# Meeting a Methyltransferase at Its Front Helix

What should a binder do with a phenylalanine that sits on a short helix near the very start of its target, its aromatic ring within reach of a partner? That residue belongs to methylated-DNA--[protein]-cysteine S-methyltransferase from Alcaligenaceae, an enzyme that repairs alkylated DNA by moving the alkyl group onto one of its own cysteines.

Target sequence: MAIFLRTRDELAEYFDGTRQMFSVPLLLEGSAFQKKVWRALLDIPYGEYVSYGDIAVAVGMQRKHARPVGTAVGQNPITIIVPCHRVLAGSGRLNGYTGGLDRKLALLQREGFDLH

The phenylalanine is Phe4. Around it lie Ile3, Thr7, Arg8 and Leu11, then a greasy loop from Val24 to Leu27, the acidic Glu29, and a second loop around Pro77 and Ile78. Arg103 lies at another edge of the site.

Facing them is a small binder of 71 residues, built from strands and a helix.

Starting binder: QVIRREVDGRTYELMLVPDPDGRSGLLLLFRVDEDGRPWVVASSKKFVPPEDVERASLRLFREAVLVAARR

A model of the two together, with the target as the first chain:
Amino acid sequence: MAIFLRTRDELAEYFDGTRQMFSVPLLLEGSAFQKKVWRALLDIPYGEYVSYGDIAVAVGMQRKHARPVGTAVGQNPITIIVPCHRVLAGSGRLNGYTGGLDRKLALLQREGFDLH
Amino acid sequence: QVIRREVDGRTYELMLVPDPDGRSGLLLLFRVDEDGRPWVVASSKKFVPPEDVERASLRLFREAVLVAARR
């Protein structure tokens, strides 16, 4: 089926460093709050990152009330394509990632993130 | 490989996308509705080693069907 080949090819291009945006159609199922959070993740550009507090504000919450946002970020149903790896703590720490911190760092480094 | 199942007029298919730097890969689940429109609906949370692919595929499929039924 064409979507399988397209999705495989887009992910291979992302891993290769030649793709910054995915075009495959996504169906995100979950609570209204989860979907708000996941859609906010989709707006984070390649090579950029935001804090959990930034996402909280984007979905209509106070910056200091980022804990429910972090929970929803970790519940991301489609890893990599929905870019939850682009969310860091306000301190700049990686905190956690569904695929492990090694994978989060590797994904960020592919996108130009530089730890000095 | 590809696992194909049909539930309630929807076709579910799984694909493994290999990690270029290792032996494991990301599982992706697709749904094709009765009108033929295809969607990416889920992925495994972790990269899955070859020996776990079958179990992880069945778990991912079951979880996605349950989520769709509850919403």

We change one residue at a time and ask what happens. A substitution is kept only if it is predicted to improve on the best design so far, which we call the parent sequence. All structures and outcomes here are computed from modelled interfaces, not measured at the bench, so whether any design really binds is unknown.

## Strand 4 along the target's loops

Does S43R give this binder better affinity for the target than the parent sequence has? No, the predicted affinity is far poorer. Ser43 sits on strand 4, where it hydrogen-bonds with the target's Pro77, backbone to backbone, reaches the backbone of Thr79 and rests against Ile78. With arginine, the model no longer settles on a reliable arrangement, so there are no new contacts to read. A likely reason is size: a long, charged side chain replaces a very small one in a close-fitting spot. Ser43 stays.

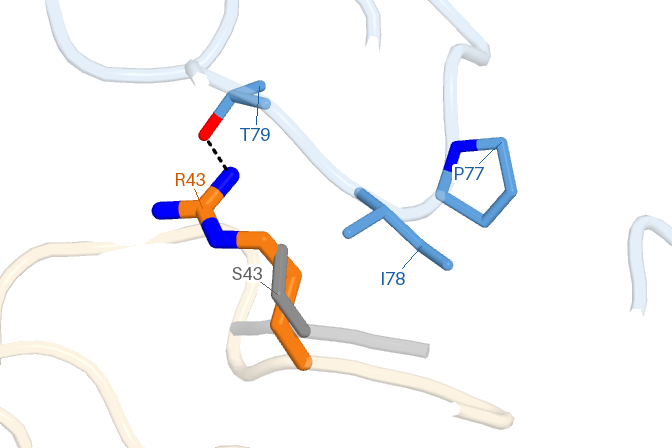
S43R on the binder, with the old side chain in gray, the new one in orange, and the target's Pro77, Ile78 and Thr79 in blue. Only one of the repeated predictions is pictured each time, with dashes for its possible hydrogen bonds; the text goes by what most predictions agree on, which may be fewer bonds.

Would V41L strengthen how the binder grips the target? No, predicted binding stays roughly where it was. Val41, also on strand 4, lies against the target's Leu27. Leucine keeps that contact and extends to Glu29, while small gains and losses elsewhere accompany the change. Both side chains are greasy and similar in size, which probably explains the small effect. The parent sequence keeps valine.

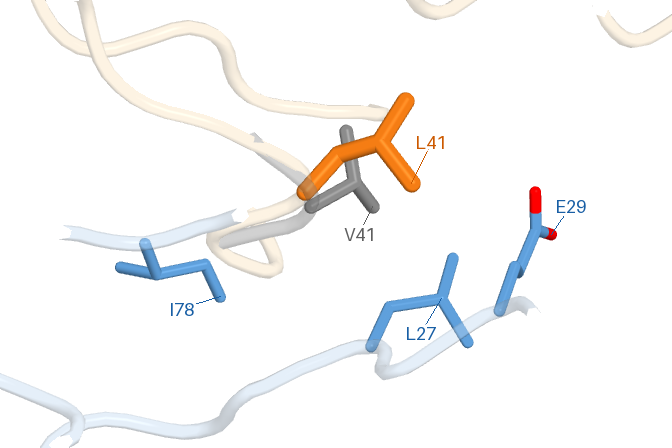
V41L on the binder, with the target's Leu27, Glu29 and Ile78.

Would swapping the parent sequence for the V40L variant improve our hit against the target? No, it is predicted to be a lateral change. Val40 is buried among the target's Ile3, Val24, Leu26 and Ile78, and its backbone hydrogen-bonds with Pro25 and Leu27. Leucine gives up Ile3 but keeps the rest, backbone bonds included. One greasy side chain seems to stand in for another here. Valine remains.

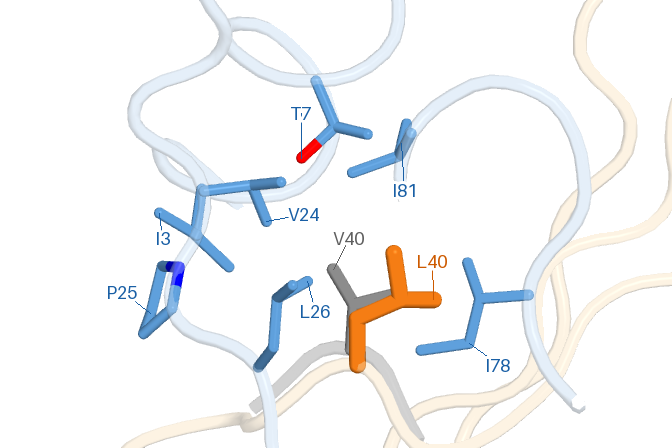
V40L on the binder, with the target's Ile3, Thr7, Val24, Pro25, Leu26, Ile78 and Ile81.

## Around Arg103, Ile78 and Phe15

For binding to the target, is the F47P variant an upgrade or a downgrade? An upgrade, by prediction. Phe47 sits in a loop, touching the target's Phe15, Ile80 and Arg103. Proline is smaller and keeps only Arg103. Elsewhere, binder Val17 gains Arg8, and Leu26 trades Thr79 for Leu11. That is puzzling, since an aromatic ring and two of its contacts are gone, and the contacts don't explain the gain. Pro47 is carried forward into the parent sequence.

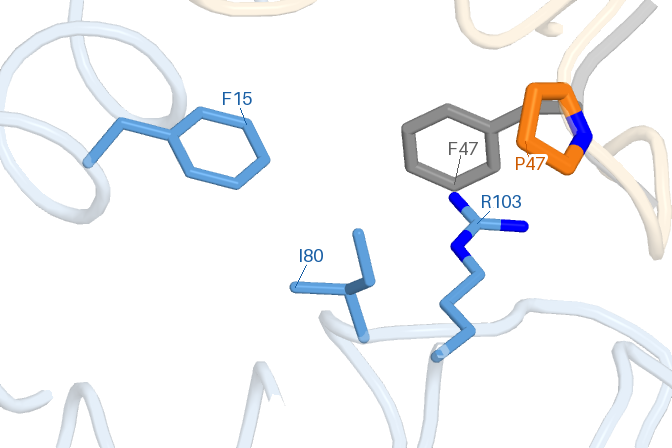
F47P on the binder, with the target's Phe15, Ile80 and Arg103.

Is binding to the target enhanced by the P47V variant? No, it is predicted to be diminished. We are at the same loop position, now starting from proline, which rests against the target's Arg103. Valine is also small and greasy, yet it only grazes that arginine, and binder Leu26 loses Leu11. The weaker contacts fit the poorer result, though they don't show why valine sits less well. Pro47 stays.

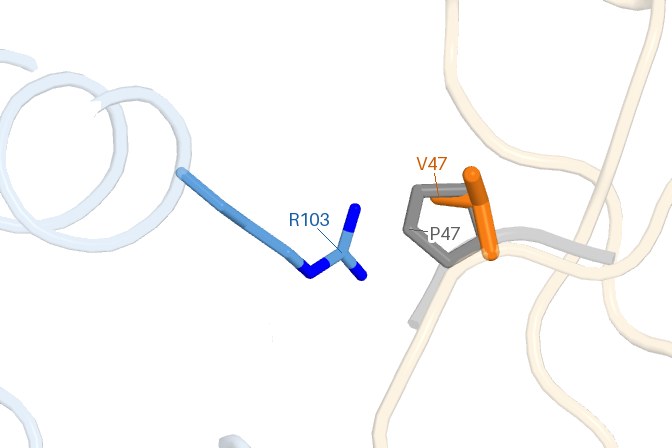
P47V on the binder, with the target's Arg103.

Assume A42H were introduced. Is binding to the target predicted to drop? Yes, it is. Ala42 lies on strand 4, just within reach of the target's Pro77 and Ile78. Histidine makes the same glancing contacts, so the listed contacts offer no explanation. Its ring is much bulkier than alanine's methyl group, and that may be the trouble, but this is only a guess. Alanine stays.

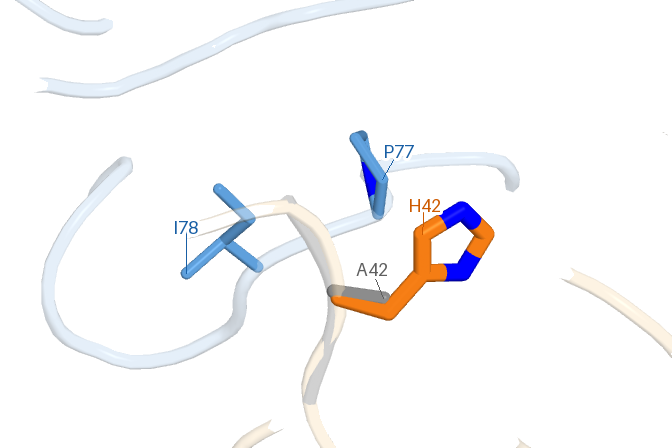
A42H on the binder, with the target's Pro77 and Ile78.

Does P20A give this binder better affinity for the target than the parent sequence has? No, poorer affinity is predicted. Pro20, in a loop, lies against the ring of the target's Phe15. Alanine is smaller and hardly reaches it. Two contacts appear elsewhere, Leu28 with Leu11 and Pro38 with Phe4, while Phe30 loses Ile3 and Val40 loses Val24. The likeliest reason is the lost greasy surface against Phe15. Proline is retained.

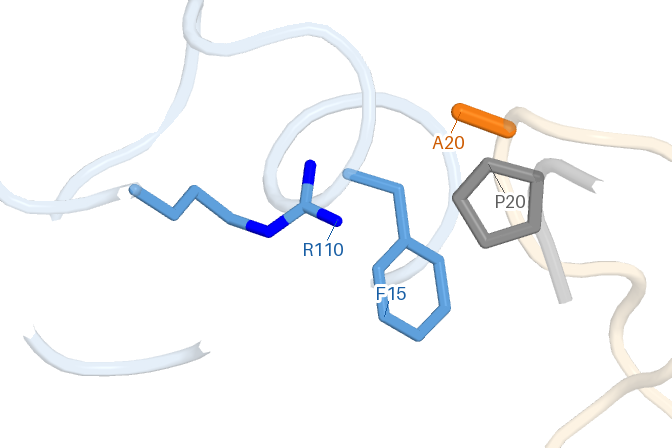
P20A on the binder, with the target's Phe15 and Arg110.

## From Phe4 to Glu29

Would M15R strengthen how the binder grips the target? Yes, it is predicted to strengthen binding. Met15, on strand 2, covers the target's Phe4 and touches Arg8. Arginine stays against Phe4 and lets go of Arg8, which carries the same positive charge. How can fewer contacts do better? Perhaps a positive charge suits the face of an aromatic ring, an attraction methionine cannot offer. Arg15 joins Pro47 in the parent sequence.

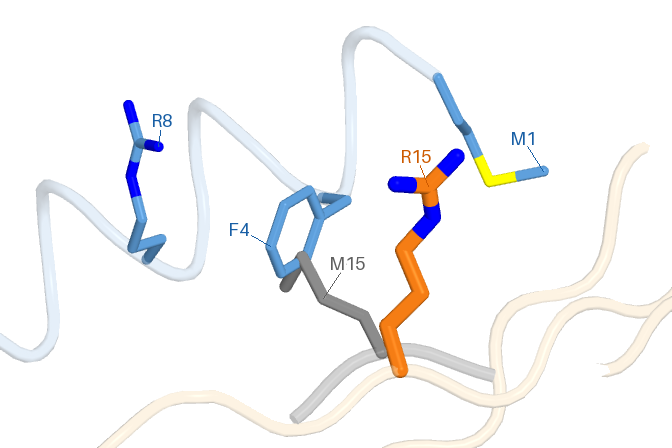
M15R on the binder, with the target's Met1, Phe4 and Arg8.

Would swapping the parent sequence for the V40A variant improve our hit against the target? No, the prediction is a severe setback. We return to Val40 on strand 4, among Ile3, Val24, Leu26 and Ile78. Alanine keeps the backbone hydrogen bonds with Pro25 and Leu27 but loses every one of those side-chain contacts. Leucine, which keeps most of them, came out level with valine. So the likely cause is missing greasy bulk, and the backbone bonds alone don't make up for it. Valine stays.

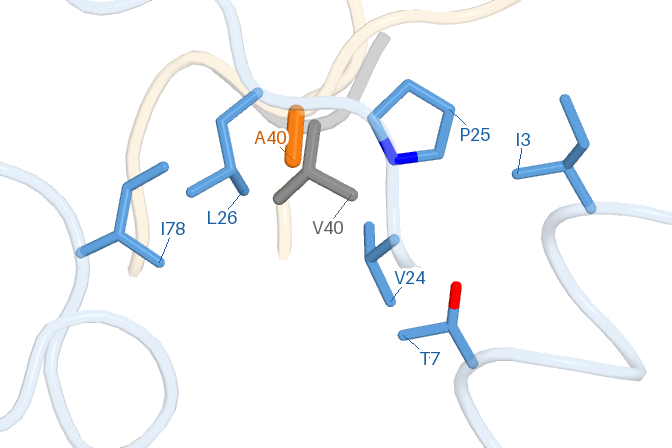
V40A on the binder, with the target's Ile3, Val24, Pro25, Leu26, Ile78 and Thr7.

For binding to the target, is the R71Q variant an upgrade or a downgrade? It is a predicted upgrade. Residue 71 is the binder's last, just past its helix. Its arginine reached Gly30 in the starting model, but in the current parent sequence it has no lasting contact with the target. Glutamine lies against Glu29 and hydrogen-bonds to the backbone of Gly30. Those new contacts are the probable source of the gain, made by a side chain that is polar but uncharged. Gln71 is carried forward with Pro47 and Arg15.

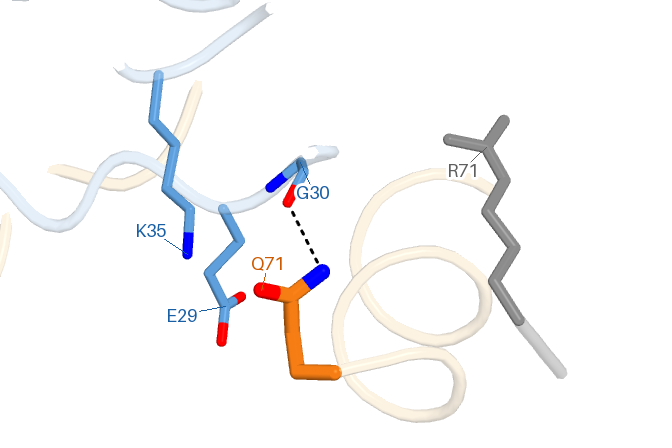
R71Q on the binder, with the old binder laid onto the new pose and the target's Glu29, Gly30 and Lys35.

Is binding to the target enhanced by the R15L variant? No, it is predicted to be diminished. Arg15 rests on the target's Phe4. Leucine rests there too and adds Thr7, so the local contact looks no smaller. Nearby, though, Glu13 and Phe30 lose Met1, and Val17 loses Phe4, while Val2 and Glu13 gain Phe4 and Lys45 gains Pro77. What leucine cannot supply is the positive charge beside the ring, which may be what counts. Arginine stays.

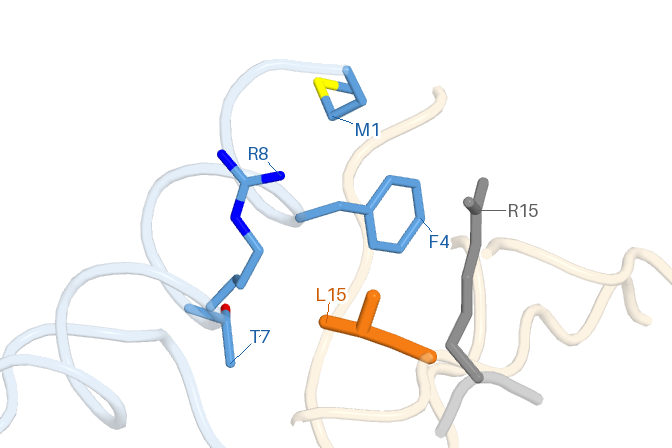
R15L on the binder, with the target's Met1, Phe4, Thr7 and Arg8.

Assume R15I were introduced. Is binding to the target predicted to drop? Yes, it is. Isoleucine, like arginine, leans on the target's Phe4, and the neighbours shift much as they do with leucine: Met1 loses Glu13 and Phe30, and Val17 leaves Phe4. Methionine, leucine and isoleucine all touch this ring, and all rank below arginine. That pattern fits a role for charge, though it doesn't prove one. Arg15 holds its place.

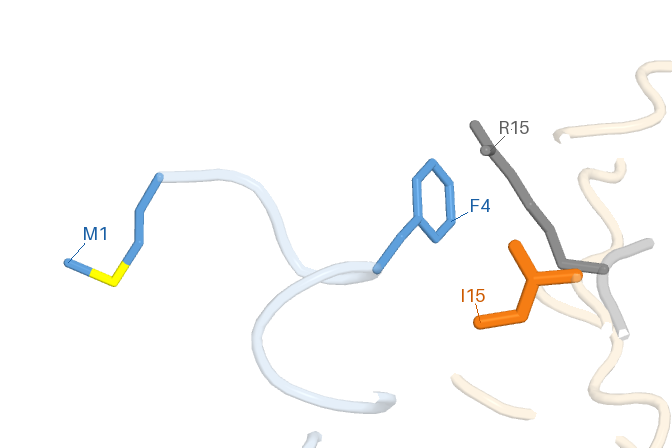
R15I on the binder, with the target's Met1 and Phe4.

Does A68H give this binder better affinity for the target than the parent sequence has? No, the predicted affinity is poorer. Ala68 sits on the binder's helix and only brushes the target's Glu29. Histidine does no more. The difference shows in its neighbours: Val67 and Gln71 both lose Glu29, and Gln71 also loses its hydrogen bond to the backbone of Gly30. The bulkier ring probably disturbs this corner. Alanine stays.

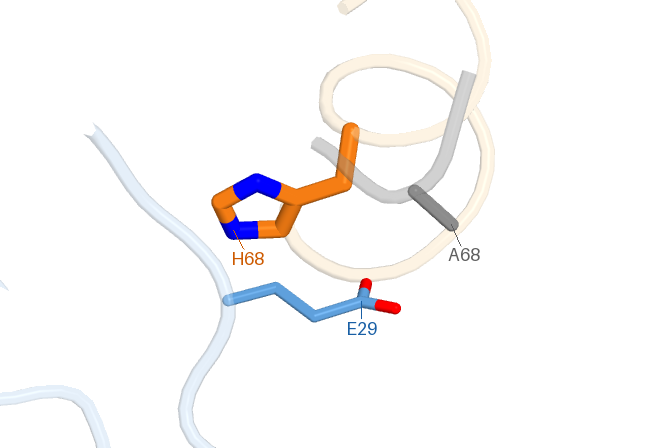
A68H on the binder, with the target's Glu29.

## Strand 2, the helix and strand 4

Would L16I strengthen how the binder grips the target? No, predicted binding stays about where it was. Leu16, on strand 2, scarcely meets the target's Phe4, and neither does isoleucine. Val17 loses Phe4 while Lys45 gains Pro77. The two side chains are equally greasy and the same size, so a small effect is no surprise. Leucine is kept.

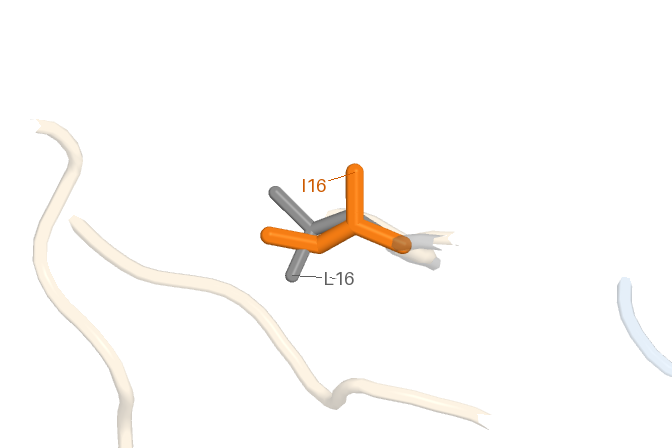
L16I on the binder, where no target residue is close enough to be drawn.

Would swapping the parent sequence for the V67T variant improve our hit against the target? No, a lateral change is predicted. Val67, on the helix, lies against the target's Glu29, and threonine does the same. The two are close in size, and threonine's added polarity seems to matter little. Valine remains.

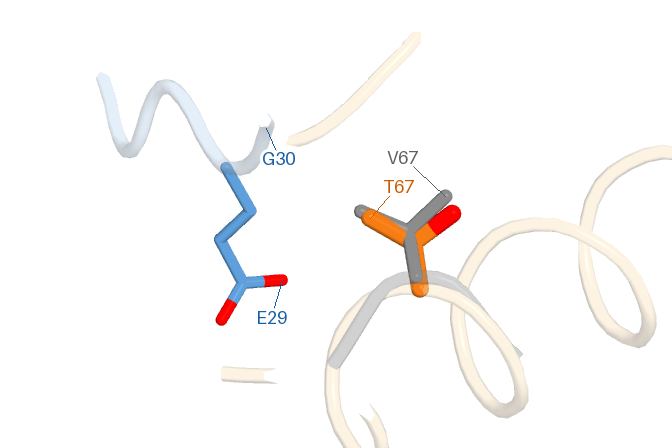
V67T on the binder, with the target's Glu29 and Gly30.

For binding to the target, is the P38M variant an upgrade or a downgrade? Neither; the model predicts a sideways move. Pro38, on strand 4, rests on the target's Ile3. Methionine, also greasy, keeps that contact, and the one loss is Val17's touch on Phe4. Proline stays.

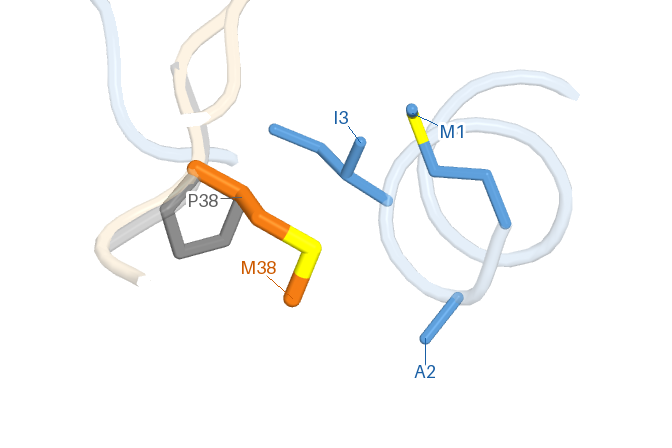
P38M on the binder, with the target's Met1, Ala2 and Ile3.

## Glu29, Leu11 and their neighbours

Is binding to the target enhanced by the R31Y variant? No, it is predicted to be diminished. Arg31, on strand 3, forms a salt bridge with the target's Glu29. Tyrosine has no positive charge to offer that acid and rests on Leu27 instead. Val67 and Gln71 lose Glu29 as well, and Gln71 loses Gly30. The missing charge pair is the likeliest reason, with the neighbours' losses perhaps adding to it. Arginine stays.

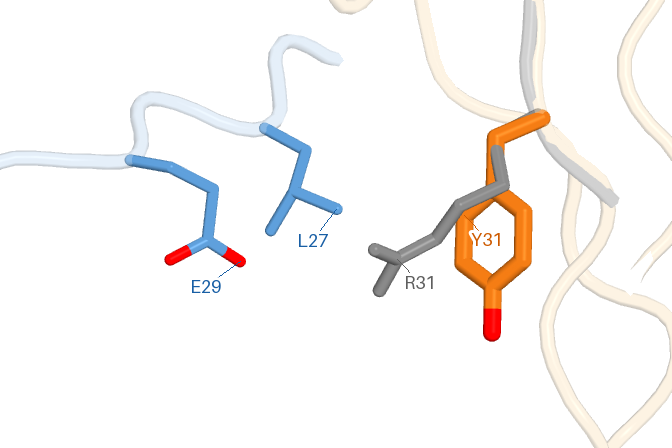
R31Y on the binder, with the target's Leu27 and Glu29.

Assume L28F were introduced. Is binding to the target predicted to drop? No, it is predicted to stay level. Leu28, on strand 3, only skims the target's Thr7 and Leu11. Phenylalanine is larger and settles against both, and against Ile81. Shouldn't that help? Perhaps the cost falls elsewhere: Ser43 loses Ile78, and Leu26 swaps Leu11 for Thr79, although Gln71 gains a hydrogen bond to Lys35. Leucine is kept.

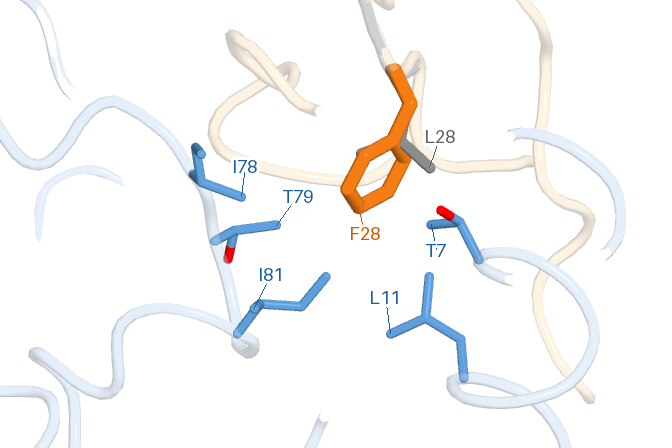
L28F on the binder, with the target's Thr7, Leu11, Ile78, Thr79 and Ile81.

Does A68N give this binder better affinity for the target than the parent sequence has? No, poorer affinity is predicted. On the helix again, asparagine loses even alanine's faint touch on Glu29. Val67 and Gln71 let go of Glu29, and Gln71 of Gly30, just as with histidine. Both replacements are larger and more polar than alanine, and either property could be to blame. Alanine stays.

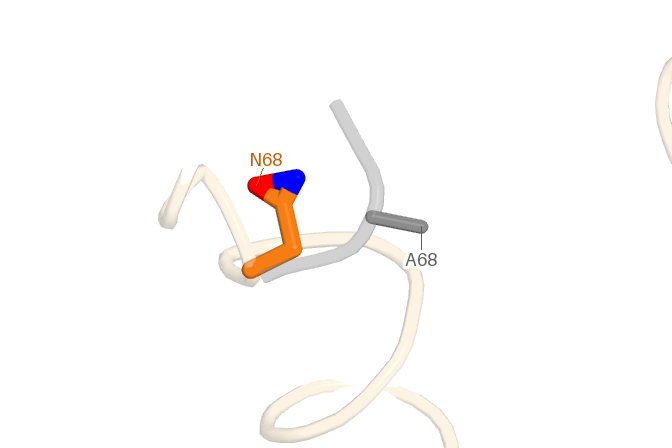
A68N on the binder, with the old binder laid onto the new pose and no target residue close enough to be drawn.

## What this target wants from a binder

The best design overall carries three substitutions, F47P, M15R and R71Q, and is predicted to bind far better than the starting binder.

Final binder: QVIRREVDGRTYELRLVPDPDGRSGLLLLFRVDEDGRPWVVASSKKPVPPEDVERASLRLFREAVLVAARQ

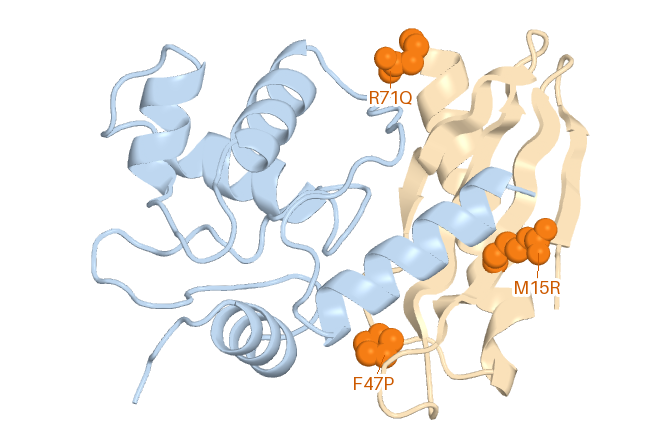
The whole final complex, with the target in pale blue, the binder in pale orange, and the side chains that differ from the start as orange spheres.

So what do the predictions favor? At the centre, strand 4 carries much of the interface. Position 40 wants a greasy side chain with some bulk: valine and leucine serve about equally, while alanine falls far short. Position 43 favors small serine, and arginine there is the change to avoid. Position 42 prefers alanine to histidine.

Over Phe4, position 15 favors arginine above methionine, leucine and isoleucine, plausibly because of its charge. At the Glu29 corner, position 31 wants a positive charge to pair with the acid, and position 71 favors glutamine, which also reaches Gly30. Position 68 is best left as alanine, since both larger replacements tried there cost neighbouring contacts.

In the loops, proline is favored at position 20, against Phe15, and at position 47, beside Arg103. The contacts leave the gain at 47 unexplained, so that lesson is best held loosely.

Positions 16, 28, 38, 41 and 67 tolerate the similar or modestly different side chains tried there, with little predicted gain. Position 28 adds a caution: more contact at one residue need not mean a better binder. What a substitution does to its neighbours deserves as much attention as what it touches itself.